Side-chain swaps in a minibinder for a class B acid phosphatase

A phenylalanine on one of the target's helices, met by both the first and last helices of the binder, is the landmark of this site. The target is a class B acid phosphatase from Marinomonas sp., and the binder is a helical miniprotein of 93 residues. All structures and binding outcomes here are computed, not measured.

Target sequence: DPKTPGTHKGYSTIDMTTAGMPADVKMISVADIQKELQGKAPFAVGFDIDDTTLFSTPVFYRGQQEFSPNGYSYLTNQDFWDKANCGWDAFSMPKNIAKELIAMHQERGDSIYFITGRTGSDCNFTTEYLKKTFDIKDMHDVIFAGSSRTEYTKTKYIKNNDIKIYYGDADGDIISARDAGAEGIRVMRAANSSYTPIPKNGIYGERVLKDSQY

Starting binder: NEVGKLFKTMEHAERVSLLEEIVRSTFRKLGEESAIELEKSSDNKELLEKFDKFVEKVKEKIESGDQSKDPANRPTESMLKKLEMYKEGLEEL

The predicted pose of the binder on its target:
């Protein structure tokens, strides 16, 4: 991330799948987190949506092809965001790592938040979709934090909701969590994600979820 | 359908790559086996045939009432609907 230089080497999902698991990255499993939290009182956890909770490349690739072929202006087009938020999640895929994390945290009684850089829409189908898809009983409405070139928009939402662990694939997720006093845990972005370049997992010395590209 | 429109803009290798991610995201173990099979496809007919086998396995697990405690191996009707939409997208090619 240009705003916050890395402090470690870090390895993309592509690096990890072609060269093996690097010894200098703190790779953990959902079981490791579950054991670490055993006996601790419930608390709030947060999740990014795209490439963390959902493999949403089909949505973004389709949006790019329809609204700005070979370009990125679809990301500032409200018509695209209305398609994405109000129906197109039907063809994104819930990631296995998110199913496992959400089930584990929900079994603990933790409060579950979703904070996204997506631009919001008048519909609230994203909240309904996640609640149903992951069988979440006490889910807060999705927080549409937006994105910015000059600041980390998620920090205030992580802090204000007392989130202790924030899961995300992007550098900004890790940085925002840490700026808010939470632990940011890296979810590996799928190697074929439309969101390129693929982040270098562990670049801030953060813990990285093993096999979490799926 | 929107998946058919998406697939029409892709090369075969891109479709395979996308569907490999889809099946792995559906089930960790069964998805890995299916992804290996999808990689063997050389055209859309073969890709559809192999993907359809995966979809049928998901249907069978739902019909059998599989109640795995591992959410990454638990089939759902919602997931099946998504897979059928992808199958239909291939059929439009």
């Amino acid at each position: 991330d240009p705003k916050t230089p890395g402090t470690h080497k870090g390895y993309s999902t592509i690096d990890m799948t072609t060269a093996g698991m690097p010894a200098d990255v703190k790779m953990i499993s959902v079981a490791d987190i579950q054991k670490e939290l055993q006996g601790k009182a419930p608390f709030a956890v947060g999740f990014d949506i795209d490439d963390t909770t959902l493999f949403s490349t089909p949505v973004f690739y389709r949006g790019q092809q329809e609204f700005s072929p070979n370009g990125y202006s679809y990301l500032t087009n409200q018509d695209f965001w209305d398609k994405a938020n109000c129906g197109w999640d039907a063809f994104s895929m819930p990631k296995n790592i998110a199913k496992e994390l959400i089930a584990m945290h929900q079994e603990r009684g933790d409060s579950i938040y979703f904070i996204t850089g997506r631009t919001g829409s008048d519909c609230n189908f994203t909240t309904e979709y996640l609640k149903k898809t992951f069988d979440i009983k006490d889910m807060h409405d999705v927080i549409f934090a937006g994105s910015s070139r000059t600041e980390y928009t998620k920090t205030k939402y992580i802090k204000n909701n007392d989130i202790k662990i924030y899961y995300g694939d992007a550098d900004g997720d890790i940085i925002s969590a840490r700026d808010a006093g939470a632990e940011g845990i890296r979810v590996m972005r799928a190697a074929n994600s439309s969101y390129t370049p693929i982040p270098k997992n562990g670049i801030y010395g953060e813990r990285v979820l093993k096999d979490s590209q799926y | 359908n929107e998946v058919g429109k998406l697939f029409k803009t892709m090369e075969h290798a891109e479709r395979v790559s996308l569907l490999e991610e889809i099946v792995r995201s559906t089930f960790r173990k069964l998805g890995e086996e299916s992804a290996i099979e999808l990689e063997k496809s050389s055209d859309n007919k073969e890709l559809l045939e192999k993907f359809d086998k995966f979809v049928e396995k998901v249907k069978e697990k739902i019909e059998s009432g599989d109640q795995s405690k591992d959410p990454a191996n638990r089939p759902t009707e919602s997931m099946l609907k998504k897979l059928e939409m992808y199958k239909e997208g291939l059929e439009e090619l």

That landmark is target Phe91. The binder's helix 1 also lies against target Tyr61 and Arg62, helix 2 crosses target Phe55 and Tyr214, and helix 5 follows target Asp89 to Pro94. Each variant is made from the working design, the best binder so far, and compared with it.

1. Following the swaps lysine 5 to glutamate and proline 71 to tryptophan, the binder is predicted to bind far less tightly. Lys5 in helix 1 rests against target Arg62, and Pro71, in a loop, against target Lys99. Neither replacement keeps a steady contact, and the binder docks differently. This variant alone cannot divide the blame, and both swaps are dropped.

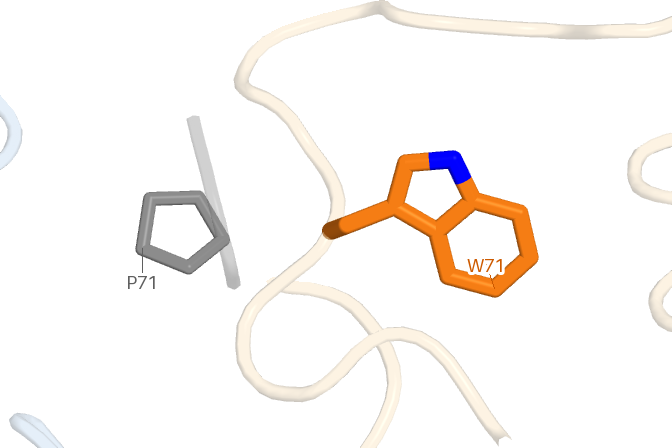
Proline 71 (gray) to tryptophan (orange), with the old binder laid onto the new pose; target residues, blue in other close-ups, are too distant to draw. Only one of the repeated predictions is pictured each time, with dashes for its possible hydrogen bonds; some don't hold up in repeat predictions, and the text doesn't count them.

2. With lysine 5 to glutamate alone, predicted binding weakens. An acid near target Arg62 looks attractive, yet Glu5 only grazes it, so lysine's packing may outweigh the charge repulsion. The loss is smaller than in variant 1, suggesting that the tryptophan adds harm there. Lys5 stays.

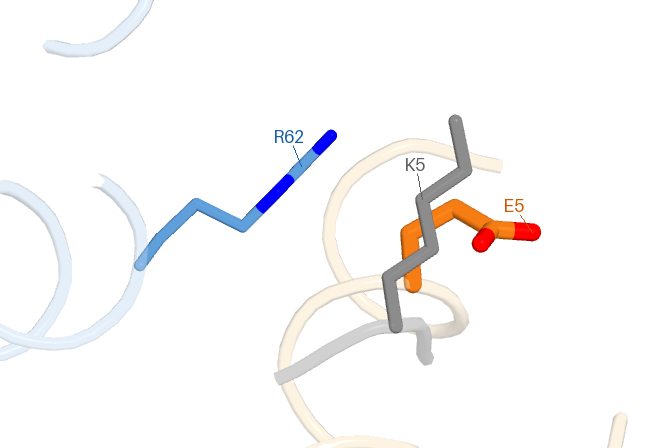
Lysine 5 to glutamate, beside target Arg62.

3. The variant with serine 25 to threonine and serine 78 to glutamine is expected to bind more avidly than the working design. In helix 2, Thr25 keeps the backbone hydrogen bond to target Lys99 and adds packing against target Tyr214. In helix 5, where Ser78 has no steady partner, the longer Gln78 touches and hydrogen-bonds to target Thr133. Either swap could explain the gain, and both are carried forward.

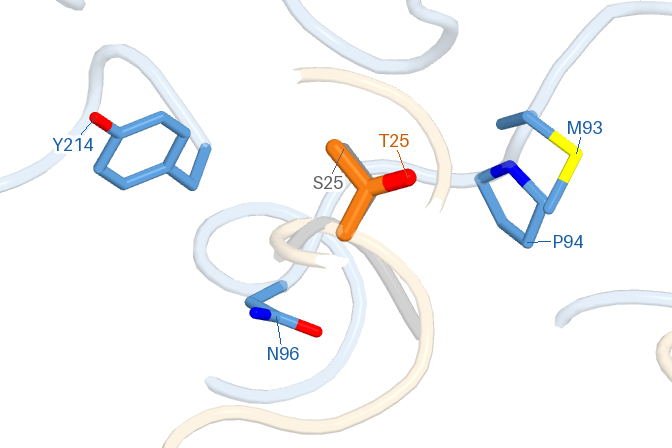
Serine 25 to threonine, with target Met93, Pro94, Asn96 and Tyr214.

4. For arginine 24 to lysine with lysine 57 to glutamate, predicted binding is down. Lys24 in helix 2 still meets target Tyr214 but lacks Arg24's backbone hydrogen bond to target Asn96. Position 57, in helix 4, has no steady target contact either way. That hints at position 24 without isolating it, and neither swap is kept.

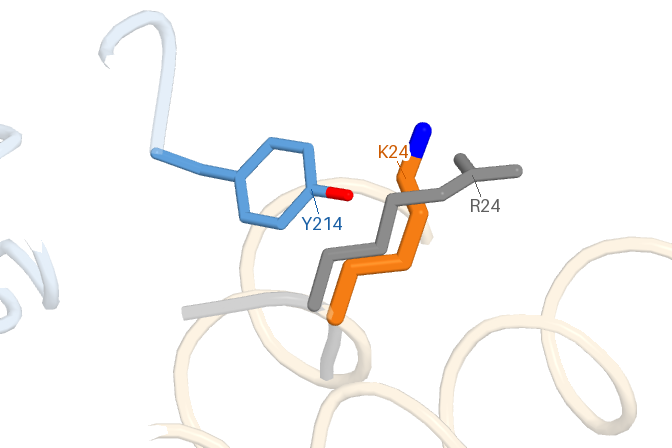
Arginine 24 to lysine, beside target Tyr214.

5. Swapped into the working design, methionine 79 to glutamate impairs modelled binding. Met79 in helix 5 lies against target Pro94 and Lys99. Glutamate keeps the proline contact and forms a salt bridge with the lysine, but this may not repay the cost of drawing a charge out of water. Met79 stays.

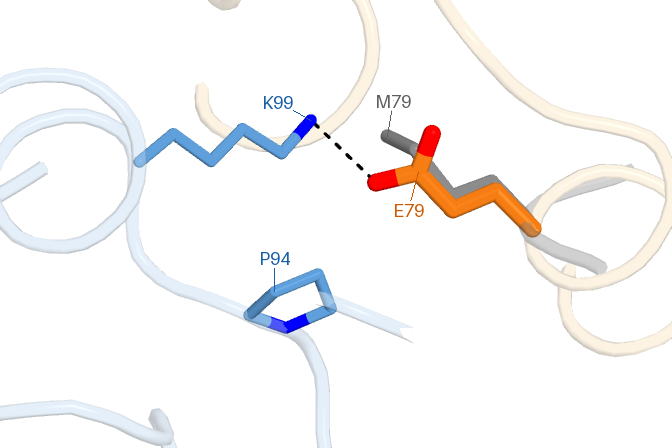
Methionine 79 to glutamate, with target Pro94 and Lys99.

6. Assessed with threonine 76 to serine, the binder is predicted to perform much like the working design. Neither side chain engages the target steadily from this loop, so the lost methyl group probably matters little. Thr76 is retained.

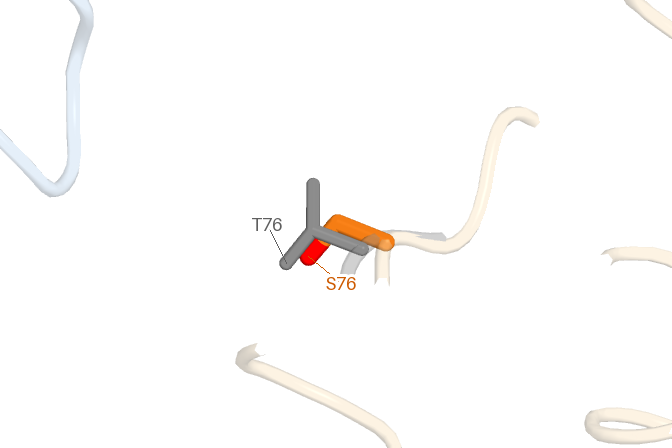
Threonine 76 to serine, with no target residue near enough to draw.

7. Following glutamate 21 to glutamine, the binder is expected to bind more tightly. Glu21 in helix 2 sits against target Phe55 and Tyr214. Gln21 keeps both, touches target Ala190 and hydrogen-bonds to the backbone of target Gln213. A neutral amide probably suits these aromatic surroundings better, and unlike a carboxylate it can donate a hydrogen bond. Gln21 joins the working design.

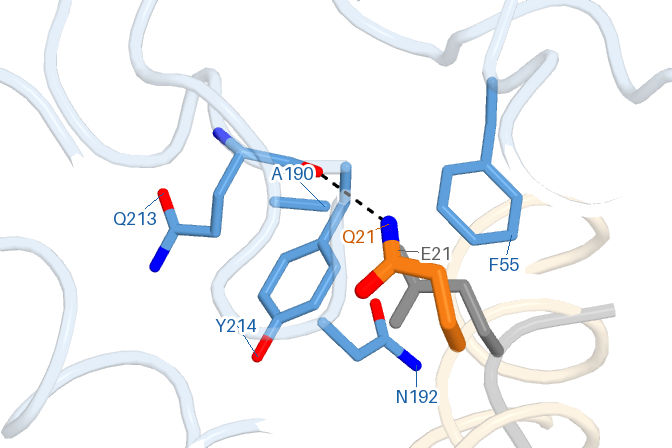
Glutamate 21 to glutamine, among target Phe55, Ala190, Gln213 and Tyr214.

8. With glutamine 21 to alanine and glutamate 39 to serine, computed binding holds about steady. Ala21 still touches target Phe55 and Tyr214 but loses target Ala190 and Gln213. In helix 3, position 39 trades contact with target Gly6 for hydrogen bonds to the backbone of target Gly10 and Tyr11. A loss and a gain may cancel. Neither swap is kept.

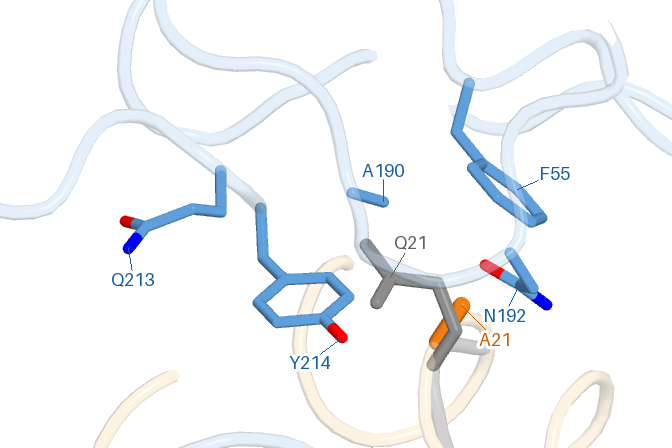
Glutamine 21 to alanine, among target Phe55, Ala190, Gln213 and Tyr214.

9. The variant with glutamine 21 to alanine and threonine 25 to serine is predicted to bind less avidly. Ala21 again loses the bond to target Gln213, while position 25 moves its packing from target Lys95 to Met93 and its backbone bond from target Asn96 to Lys99. Without Ser39, the missing glutamine may go uncompensated, though the swaps are not separated here. Both are dropped.

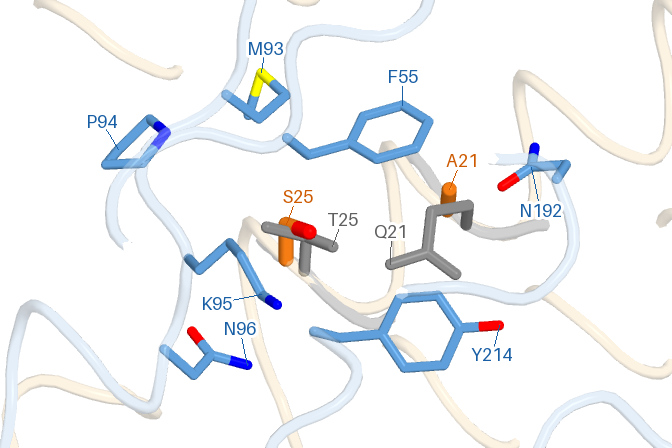
Threonine 25 to serine and glutamine 21 to alanine, with target Phe55, Met93, Lys95, Asn96 and Tyr214.

10. For proline 71 to valine, predicted binding is slightly up. Pro71 touches only target Lys99, whereas Val71 also reaches target Asn96 and Glu100. The small gain could come from this packing or from freeing the loop of proline's rigid ring. Val71 is carried forward.

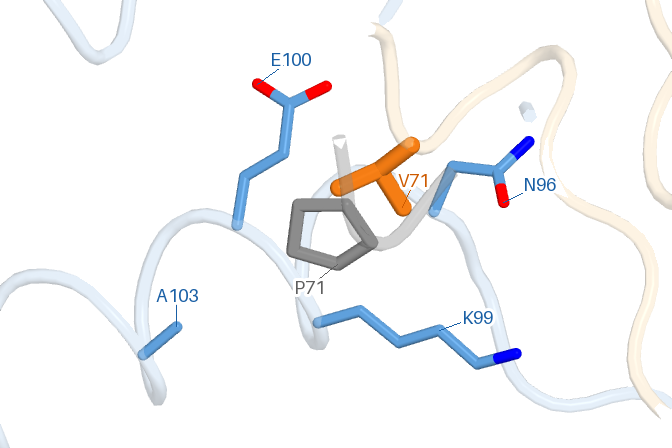
Proline 71 to valine, with target Asn96, Lys99, Glu100 and Ala103.

11. Swapped into the working design, leucine 6 to alanine severely impairs predicted binding. Leu6 in helix 1 nestles among target Pro58, Tyr61 and Arg62. Ala6 instead touches target Arg62 and Phe91 as the binder shifts, and binder Glu2 loses its salt bridge to that arginine. Leucine's nonpolar bulk appears to seat the helix, and it stays.

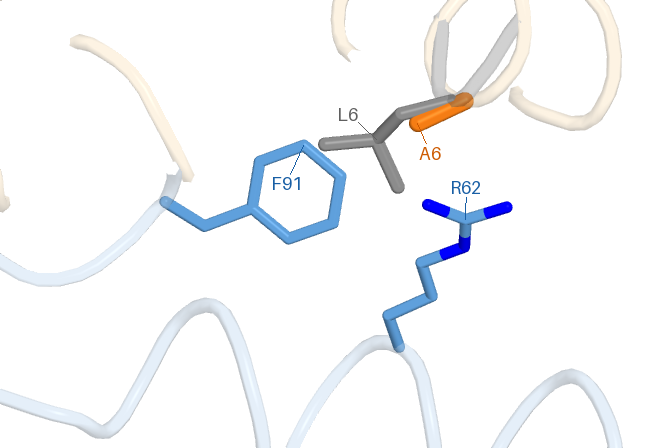
Leucine 6 to alanine, with target Arg62 and Phe91 and the old binder laid onto the new pose.

12. Assessed with valine 71 to alanine, the binder is expected to perform about like the working design. Ala71 only brushes target Asn96, Lys99 and Glu100, so valine's packing there seems dispensable. The gain in variant 10 may owe more to removing proline. Val71 remains.

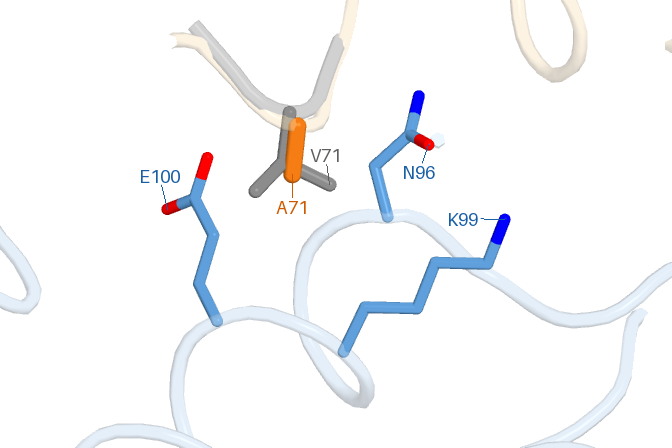
Valine 71 to alanine, with target Asn96, Lys99 and Glu100.

13. Following serine 42 to glycine, the binder is predicted to bind about as tightly as before. This loop position has no lasting target contact with either residue, which probably explains its tolerance. Ser42 is retained.

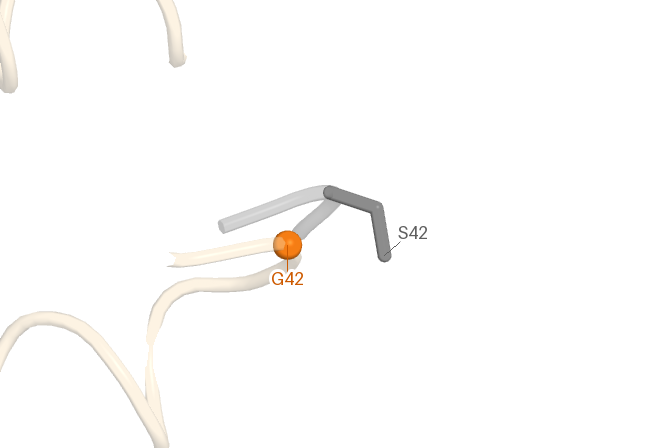
Serine 42 to glycine, with no target residue near enough to draw.

14. With arginine 24 to tyrosine and threonine 25 to methionine, modelled binding holds roughly steady. Tyr24 keeps target Tyr214 and adds target Tyr11. Met25 keeps the backbone bond to target Asn96 and spreads over target Phe55, Met93, Lys95 and Tyr214. Losses elsewhere, including binder Met85 against target Phe91, may offset the extra packing. Neither swap is kept.

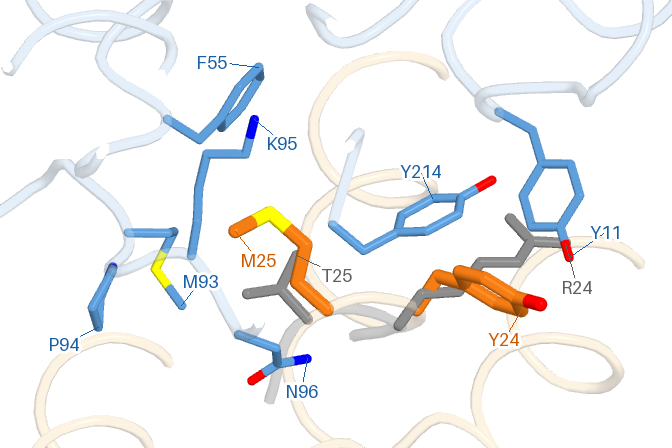
Threonine 25 to methionine and arginine 24 to tyrosine, with target Tyr11, Phe55, Met93, Lys95 and Tyr214.

15. The threonine 25 to serine variant is expected to bind much as the working design does. The backbone hydrogen bond moves from target Asn96 to Lys99. Threonine's methyl group thus seems optional, pointing tentatively to Gln78 for the gain in variant 3 and to Ala21 for the loss in variant 9. Thr25 stays.

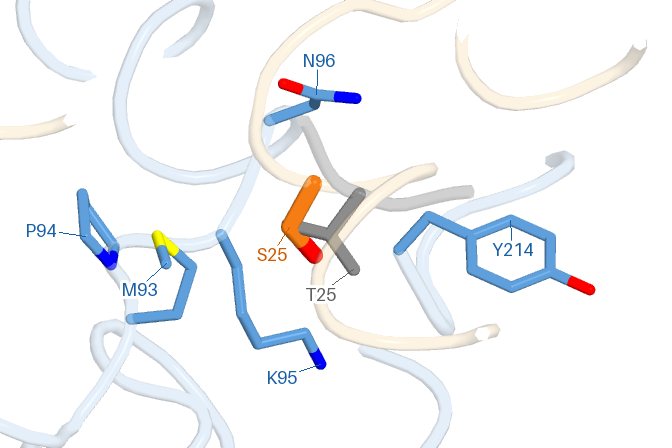
Threonine 25 to serine, with target Met93, Pro94, Lys95, Asn96 and Tyr214.

16. For serine 17 to glycine, predicted binding is essentially flat. This helix 2 position loses its side-chain hydrogen bond to target Asn192 but keeps the backbone one. The hydroxyl may add little, or new contacts from binder Ala13 to target Thr7 and His8 may compensate. Ser17 is retained.

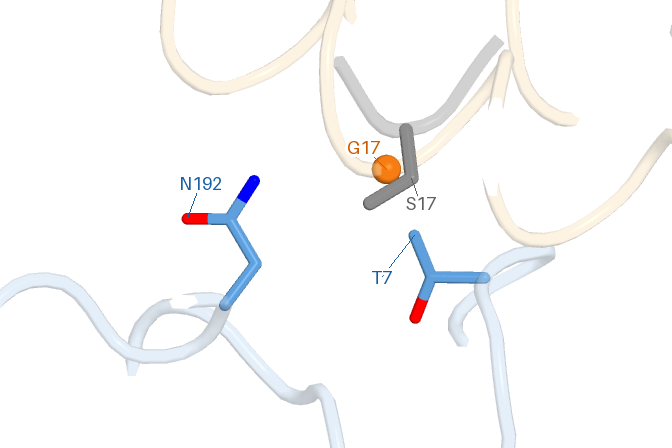
Serine 17 to glycine, with target Thr7 and Asn192.

17. Swapped into the working design, arginine 28 to phenylalanine greatly impairs computed binding. Arg28 in helix 3 leans on target Tyr214. Phe28 also reaches target Pro5, Gly6 and Thr13, but with the binder docked differently. The ring may favor a poorer arrangement than the flexible, charged arginine does. Arg28 stays.

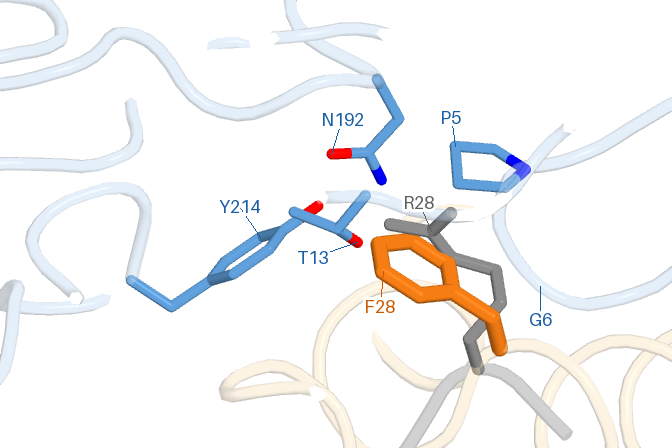
Arginine 28 to phenylalanine, with target Pro5, Gly6, Thr13 and Tyr214 and the old binder laid onto the new pose.

18. Assessed with leucine 18 to aspartate and isoleucine 22 to glutamate, the binder is predicted to fall far short of the working design. In helix 2, Leu18 covers target Phe55 and Pro58, and Ile22 meets target Met93. With the acids, the binder cannot be placed reliably, so their contacts are unknown. Charge on this nonpolar patch is the likely trouble, though neither swap is isolated. Both are dropped.

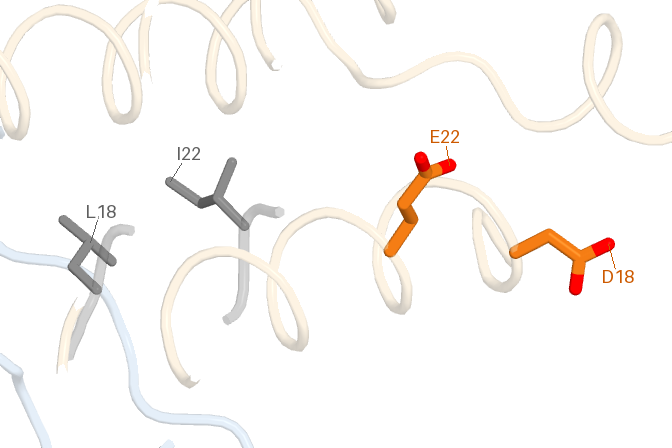
Leucine 18 to aspartate and isoleucine 22 to glutamate, with the old binder laid onto the new pose and no target residue near enough to draw.

The best design is variant 10, which carries glutamate 21 to glutamine, serine 25 to threonine, proline 71 to valine and serine 78 to glutamine. It is predicted to bind far better than the start, with a confidently modelled interface.

Final binder: NEVGKLFKTMEHAERVSLLEQIVRTTFRKLGEESAIELEKSSDNKELLEKFDKFVEKVKEKIESGDQSKDVANRPTEQMLKKLEMYKEGLEEL

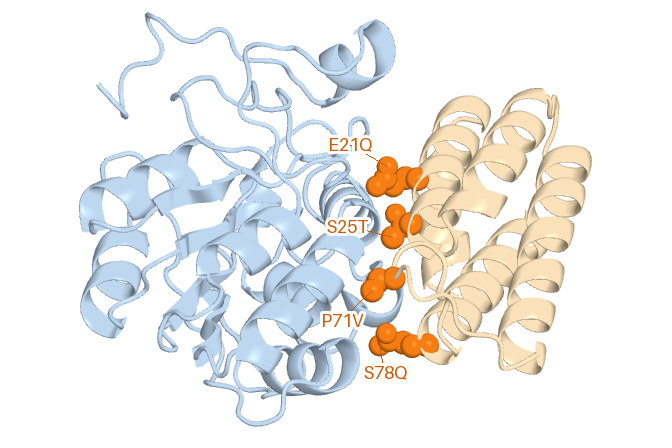
The final complex, with the target pale blue, the binder pale orange and side chains that differ from the start as orange spheres.

Against this target, the predictions favor a nonpolar center: a leucine-sized side chain at binder position 6 for target Pro58, Tyr61 and Arg62, and hydrophobic residues at 18 and 22 for target Phe55, Pro58 and Met93. Binder Val3, Met85 and Tyr86 surround target Phe91, and binder Lys82 hydrogen-bonds to the nearby target backbone, though no swap tests these.

Around that center, the predictions favor a binder with a neutral amide at 21, lysine at 5, arginine at 28, methionine at 79, valine or alanine at 71, and possibly glutamine at 78. Positions 17, 25, 42 and 76 appear more forgiving. They disfavor glutamate at 5, 21 or 79, paired acids at 18 and 22, alanine at 6, and an aromatic ring at 28 or, probably, 71. Neither a new salt bridge nor broader contact is enough by itself to improve predicted binding.